Mutating an antibody Fv against UPF0102 protein HY58_16290

The target is UPF0102 protein HY58_16290 from Flavihumibacter: MRIHLDTGRSGEKLAAEWLSQRGYTILACNWKYGRKEIDIIASLDNILHFIEVKTRRGHGFGMPEEQVTRKKLKNIKTAAEAYLETFPQWRRVQFDIVSIIYAPGGHNIQLLEDIS

The starting Fv, numbered sequentially along its heavy (H:) and light (L:) chains: VH: QVQLVQSGAEVKKPGASVKVSCKASGYTFTDYAIVWVRQAPGQGLEWMGDLYLRRGKAFYSENFKGRVTMTRDTSTSTVYMELSSLRSEDTAVYYCARLVNKKNYLDHWGQGTLVTVSS VL: DIQMTQSPSSLSASVGDRVTITCQASQDIYNYLSWYQQKPGKAPKLLIYYANNLEDGVPSRFSGSGSGQDYTLTISSLQPEDFATYYCLQNSPRTMTFGQGTKLEIK

Backbone model:
Amino acid sequence: MRIHLDTGRSGEKLAAEWLSQRGYTILACNWKYGRKEIDIIASLDNILHFIEVKTRRGHGFGMPEEQVTRKKLKNIKTAAEAYLETFPQWRRVQFDIVSIIYAPGGHNIQLLEDIS
Amino acid sequence: QVQLVQSGAEVKKPGASVKVSCKASGYTFTDYAIVWVRQAPGQGLEWMGDLYLRRGKAFYSENFKGRVTMTRDTSTSTVYMELSSLRSEDTAVYYCARLVNKKNYLDHWGQGTLVTVSS
Amino acid sequence: DIQMTQSPSSLSASVGDRVTITCQASQDIYNYLSWYQQKPGKAPKLLIYYANNLEDGVPSRFSGSGSGQDYTLTISSLQPEDFATYYCLQNSPRTMTFGQGTKLEIK
């Protein structure tokens, strides 16, 4: 159960696949607005999810679900507003974190819903 | 034939709670969200909240300040709206309606449930 | 929050008249507006969705138009059964707001 990850975007691909297996429809990856970026945009049950992917190789301090700073959350929300101007049909949105810890022998993926 | 059939009228005292049911039939229950809307006598329509049925995720109007809870039972295709700490201003007809996603409209409505709150 | 201003609050008209009812949103709602008819003691009934689509079974004398912030319901030739209260609903982005209603009365 070991995964080779060659780029900084390998965690985002793993997260997108994991979400898809859980019934999410992936709408965009690495969606950019100016210098800001949303890692994954997905839908489930007609709710739009803006997802930050956090990865870390496994060791004792700092979990990948580390607190998203108020500044980071504001940046994500600003990019999300731009997305919604293009796709205004979405009446319900949610901000989530997918946390990935890589360790010898595999990885652990956790979804932290509704961090706003 | 899509139908939304609501529970019968209720009379309550201030401070009590009421739980209104809405049974859906004629379609795949979890494919559509259910919206609750109320109408006080002689007044317009007021949105209360919506419930997304696959995971039971609800979104509530701030006007009800945590007094409303919306739930569902997928085995009976039934949605419930519970309103607590009732006030005389809560006297209204309560409607459930089916939300058609993406174009965002209410295509079928229940018959309404009159809730009367009197001291 | 998005405000919806529906005009007029009431309207008197004769059978055969052309009637228009307007809704104005406080911001662009991208055609996510629907129109409902309500008769006394009855639940609202959908007429028009996504600004200009006629619901199945609704008479063709009803039509919707508009875009951006300004939307109109038109009844081209008023019939006796059209005397009712009419509501617009905006249901995007991210909110749901009804107009205050327009009571259409026989003159």

All structures and binding effects here are computed predictions, and none has been measured.

The first variant, H:D50W/H:F59E, is predicted to bind far less strongly than the parent sequence. Both positions are in CDR-H2. In the parent, H:Asp50 forms salt bridges with the target's Arg91 and Arg92, while H:Phe59 rests against target Ile47 and Arg92. The variant cannot be placed reliably on the target, so its contacts are unknown. Plausibly, tryptophan deprives the arginines of a counter-charge and glutamate is a poor neighbor for isoleucine, but the two effects cannot be separated.

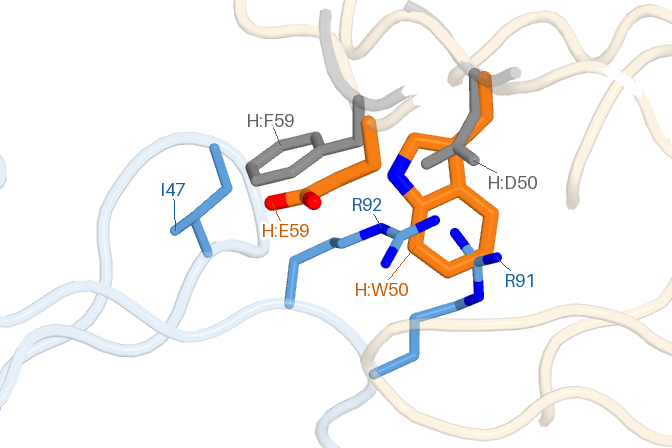
H:D50W/H:F59E laid onto the parent's pose near target Ile47, Arg91 and Arg92, with old side chains in gray, new ones in orange and target residues in blue. In every panel, a dashed line is a polar contact in that particular model; a bond that most other predictions lack is treated as absent in the text.

H:N104Y/L:Y30R is expected to weaken the complex. H:Asn104 in CDR-H3 hydrogen-bonds to the backbone of target Gln89, and L:Tyr30 in CDR-L1 lies against target Pro88 in the same loop. No trustworthy pose emerges for the variant. A bulky tyrosine may not fit where the small amide sits, and a flexible arginine may cover proline less well than a flat ring does. Either could account for the loss.

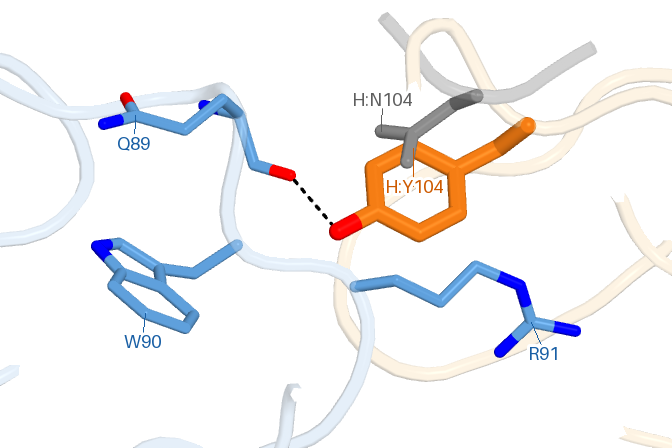
H:N104Y beside target Gln89, Trp90 and Arg91.

For L:N91Q, predicted binding is about steady, and the parent sequence stays. L:Asn91 in CDR-L3 hydrogen-bonds to the target's Arg91 and packs against it, whereas glutamine, one carbon longer, only grazes it. Since giving up that contact costs so little, the neutral amide is probably a minor contributor.

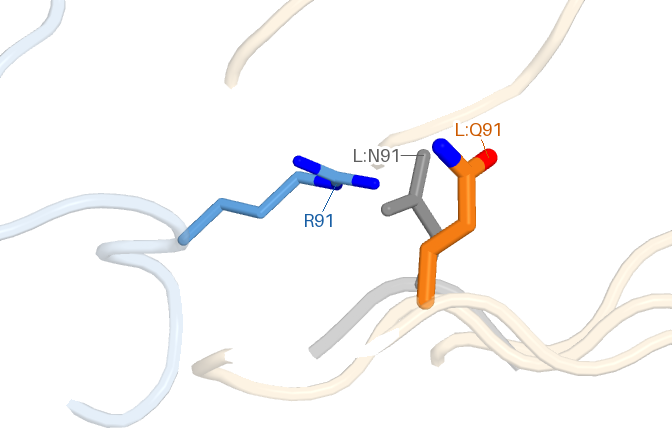
L:N91Q next to the target's Arg91.

Modelled binding after L:Y32H/L:R94E is much weaker. L:Tyr32 in CDR-L1 covers target Pro88 and Gln89. L:Arg94 in CDR-L3 makes a salt bridge with target Glu81, leans on Leu84 and Arg91, and hydrogen-bonds through its backbone to Arg92. The variant's position is too uncertain to read. Reversing the charge would set one acid near another, and histidine offers a smaller, more polar ring, so both mutations are suspects.

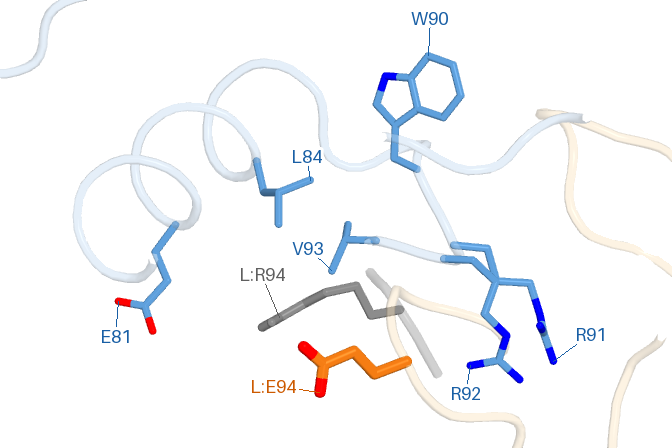
L:R94E with target Glu81, Leu84, Trp90, Arg91, Arg92 and Val93.

Given H:K102T, the variant is expected to fall short of the parent sequence in binding. H:Lys102 in CDR-H3 only brushes target Asn46 and Gln89, and the threonine version yields no dependable pose. The contacts do not explain this result. A beta-branched residue might alter the loop's shape, but that is a guess.

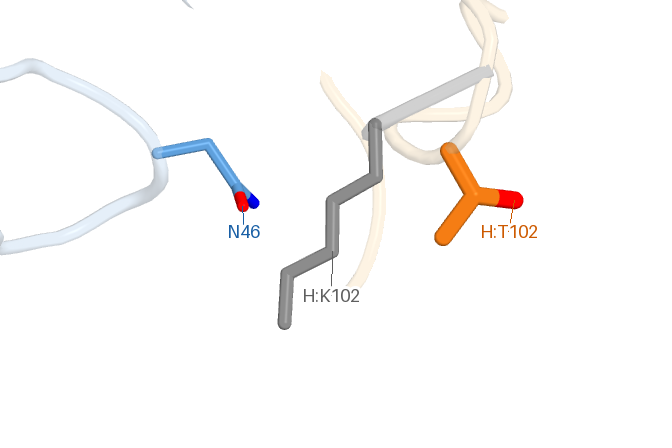
H:K102T near target Asn46.

The H:D50E/L:S92G variant is predicted to bind about as strongly as the parent sequence, and it is not kept. H:Glu50 preserves the salt bridges with target Arg91 and Arg92. In CDR-L3, L:Ser92 hydrogen-bonds to the backbone of target Pro88, while glycine instead uses its own backbone to bond with target Arg91. Elsewhere, H:Arg55 gains a hydrogen bond to target His49 and H:Tyr52 loses one to target Arg91. This looks like an even trade, and suggests that charge matters more than exact length at H:50.

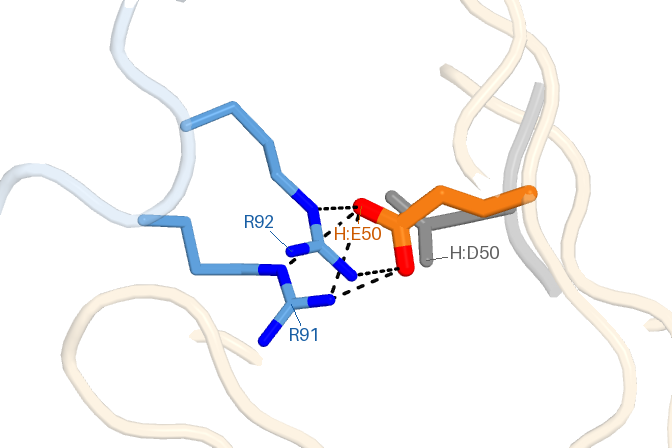
H:D50E facing target Arg91 and Arg92.

H:R54K/H:F59W is expected to strengthen the complex, and it becomes the parent sequence. In CDR-H2, H:Lys54 still packs against target Asp45, as the arginine did, and adds a hydrogen bond to it through the backbone. H:Trp59 meets the same target residues as phenylalanine, Ile47 and Arg92, with a larger ring. The gain could come from the new bond, the broader aromatic face or both.

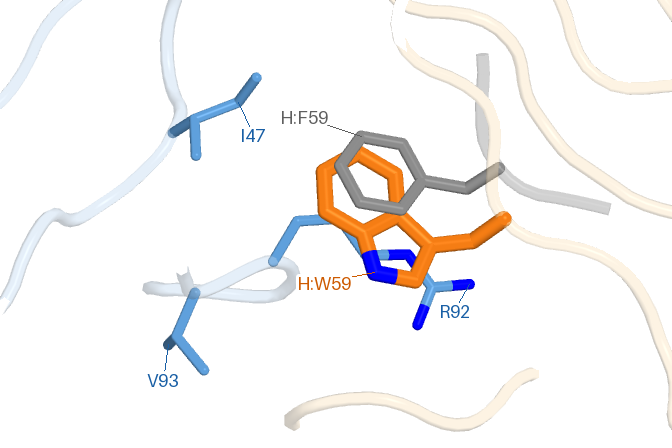
H:F59W beside target Ile47, Arg92 and Val93.

For L:N91D, predicted binding is lower. Aspartate keeps the packing against target Arg91 and turns the hydrogen bond into a salt bridge, which sounds attractive. Framework H:Trp47 also gains contact with target Arg92, and L:Pro93 with target Leu84. However, the backbone hydrogen bonds from H:Lys54 to target Asp45 and from L:Arg94 to target Arg91 and Arg92 disappear. In this background, the rearrangement seems to cost more than the charge pair returns.

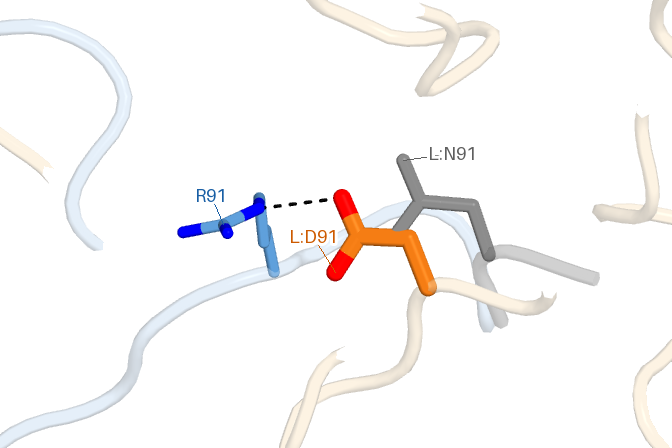
L:N91D next to the target's Arg91.

Computed binding after H:W59F/L:Y30N is far weaker. The first mutation returns to the smaller ring over target Ile47 and Arg92, and the second replaces the tyrosine on target Pro88 with a short polar side chain. The variant has no reliable placement. Phenylalanine already makes those contacts in the starting Fv, so uncovering the proline is a tempting explanation, though the pairing leaves it unproven.

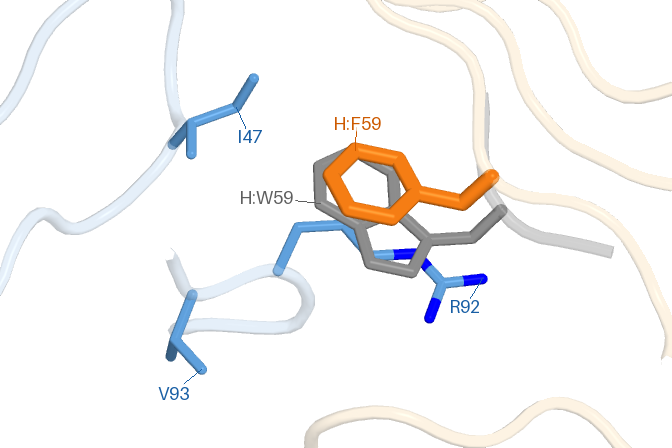
H:W59F with target Ile47, Arg92 and Val93.

Given H:W59F/L:R94N, the variant is expected to fall well short of the parent sequence, and its pose is also unresolved. In this parent, H:Trp59 lies on target Ile47 and Arg92, while L:Arg94 holds target Arg91 and Arg92 through backbone hydrogen bonds. Asparagine could in principle make those too, so the contacts give no clear reason for so large a drop.

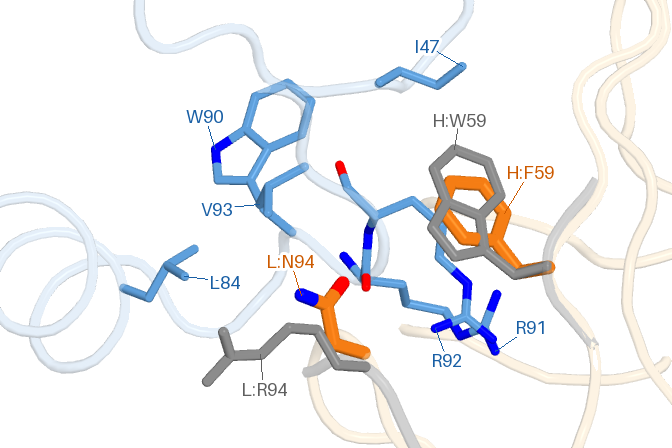
L:R94N and H:W59F laid onto the parent's pose among target Ile47, Leu84, Trp90, Arg91, Arg92 and Val93.

The H:K102P/L:R94G variant is predicted to bind less strongly than the parent sequence. H:Pro102 packs against target Gln89, which lysine hardly reaches, and L:Gly94 retains the backbone bonds to target Arg91 and Arg92. New contacts join H:Arg55 to target Tyr24, L:Pro93 to target Trp90 and L:Met96 to target Arg91. Against that, target Arg91 loses its hydrogen bond from H:Tyr52 and its packing with H:Leu99. Those losses may outweigh the gains, or proline and glycine may disturb their loops.

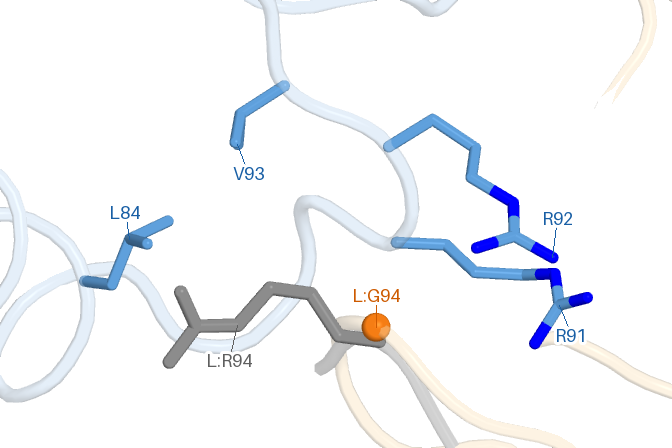
L:R94G near target Leu84, Arg91, Arg92 and Val93.

H:W59F/L:N91D is expected to strengthen the complex, and it takes over as the parent sequence. H:Phe59 keeps the packing on target Ile47 and Arg92. Where L:Asn91 hydrogen-bonds to target Arg91, L:Asp91 now forms salt bridges with both Arg91 and Arg92. L:Pro93 gains contact with target Leu84, while hydrogen bonds from H:Lys54 to target Asp45 and from H:Asn104 to target Gln89 are lost.

Compare this with L:N91D alone, which differs only in having tryptophan at H:59. There the aspartate pairs with just Arg91 and predicted binding falls. The smaller ring may let target Arg92 settle within reach of the new acid, so the value of one mutation appears to depend on the other.

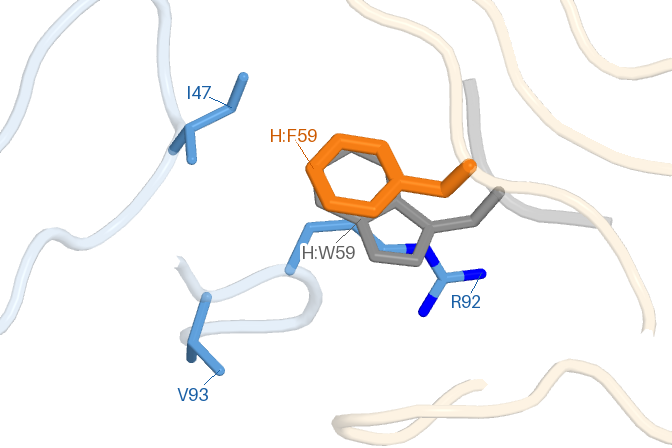
H:W59F alongside target Ile47, Arg92 and Val93.

For H:Y52W/L:Y30I, predicted binding is much lower. H:Tyr52 in CDR-H2 nestles among target Asn46, Ile47 and Arg92 and hydrogen-bonds to Arg91, while L:Tyr30 sits on target Pro88. No convincing pose is found for the variant. Tryptophan is bulkier and lacks the hydroxyl, and isoleucine cannot offer proline an aromatic face, so either change could be responsible.

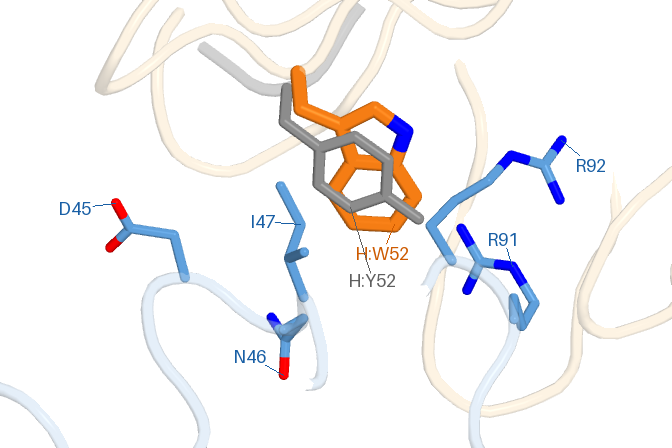
H:Y52W with target Asp45, Asn46, Ile47, Arg91 and Arg92.

Modelled binding after H:K54G/L:Y30M is far weaker. Glycine gives up nearly all of the lysine's contact with target Asp45, while methionine still touches target Pro88 in place of tyrosine. H:Arg55 picks up a salt bridge with target Asp45 and a hydrogen bond to His49, apparently without making up the difference. Lost packing and a floppier CDR-H2 may contribute. Every variant that replaces L:Tyr30 has also fared worse, although always with a second mutation present.

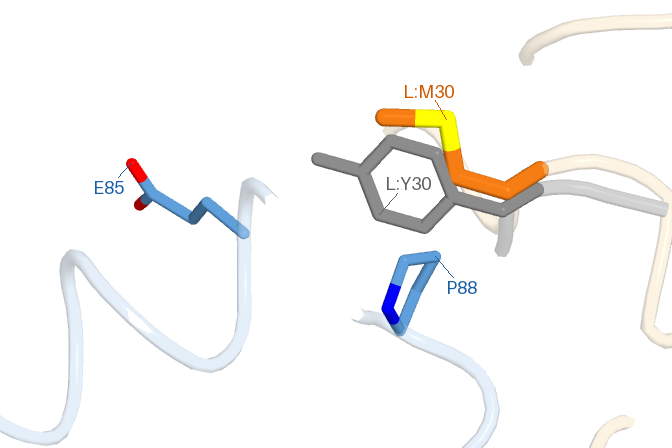
L:Y30M near target Glu85 and Pro88.

Given L:P93W, the variant is expected to surpass the parent sequence in binding, and it is carried forward. L:Pro93 in CDR-L3 touches only target Leu84. Tryptophan spreads across target Glu81, Leu84, Arg91 and Val93 and makes a backbone-to-backbone hydrogen bond with Arg91. That bond effectively moves over from L:Arg94, which loses its own. L:Asp91 also stops packing on target Arg91, and H:Arg55 gains a salt bridge with target Asp45. This mutation stands alone, so the credit is its own, most likely because the large ring covers greasy surface that proline leaves open.

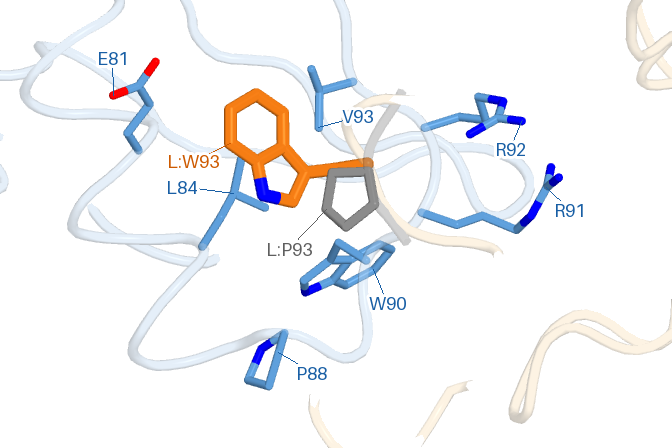
L:P93W among target Glu81, Leu84, Pro88, Trp90, Arg91, Arg92 and Val93.

The H:L99F/H:N104R variant is predicted to bind about as strongly as the parent sequence, which is retained. Both CDR-H3 positions pack on target Arg91 before and after the change. H:Arg104 adds a hydrogen bond to the backbone of target Pro88 but brings its positive charge close to that of Arg91. L:Asp91 regains packing on target Arg91, while L:Tyr32 loses contact with target Pro88 and L:Trp93 loses its backbone bond. The gains and penalties seem to cancel.

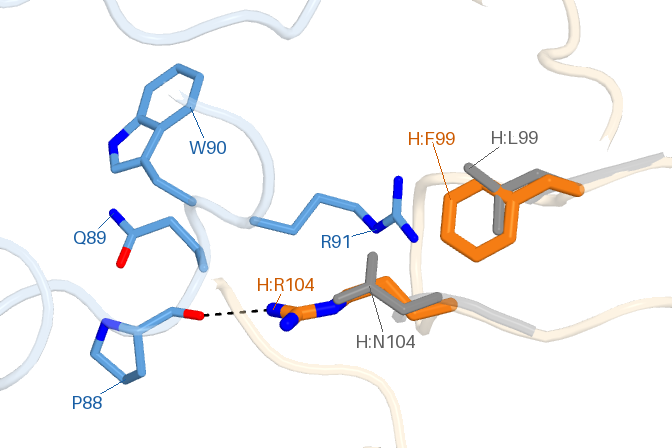
H:N104R and H:L99F beside target Pro88, Gln89, Trp90 and Arg91.

The best design overall is the starting Fv with H:R54K/L:N91D/L:P93W, with H:59 back at its original phenylalanine. It has a confidently modelled interface and is predicted to bind far better than the start.

Its sequence is: VH: QVQLVQSGAEVKKPGASVKVSCKASGYTFTDYAIVWVRQAPGQGLEWMGDLYLKRGKAFYSENFKGRVTMTRDTSTSTVYMELSSLRSEDTAVYYCARLVNKKNYLDHWGQGTLVTVSS VL: DIQMTQSPSSLSASVGDRVTITCQASQDIYNYLSWYQQKPGKAPKLLIYYANNLEDGVPSRFSGSGSGQDYTLTISSLQPEDFATYYCLQDSWRTMTFGQGTKLEIK

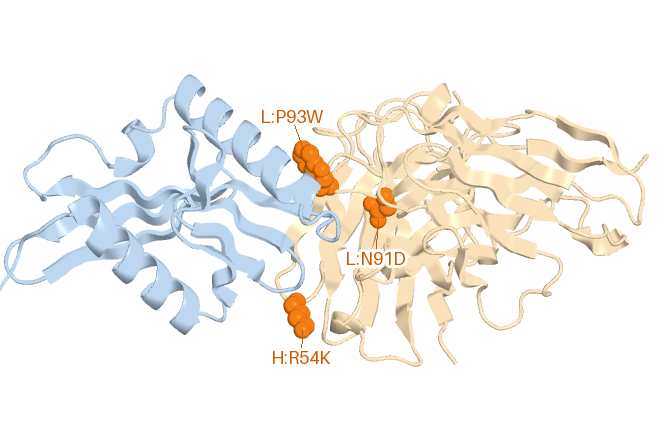
The whole final complex, with the target in pale blue, the binder in pale orange and side chains that differ from the start as orange spheres.

The predictions favor a binder built around the target's Arg91 and Arg92. They favor an acid at H:50, where glutamate also appears tolerated, and aspartate at L:91 provided H:59 is phenylalanine rather than tryptophan. Aromatic side chains surround these charges: H:Tyr52 and H:Phe59 over target Ile47 and Arg92, L:Trp93 over Leu84 and Val93, and L:Tyr30 and L:Tyr32 on Pro88. In the modelled CDR-H2, basic residues meet the target's acids, with H:Lys54 against Asp45, H:Arg55 pairing with Asp45 and Glu113, and H:Lys57 with Asp114.

The predictions argue against threonine at H:102. They also discourage removing the acid at H:50 or the ring at H:59, putting glycine at H:54, and replacing H:Tyr52, L:Tyr30, L:Tyr32 or L:Arg94, though these warnings all rest on paired mutations. Around the two target arginines, a new contact is best judged together with the ones it displaces.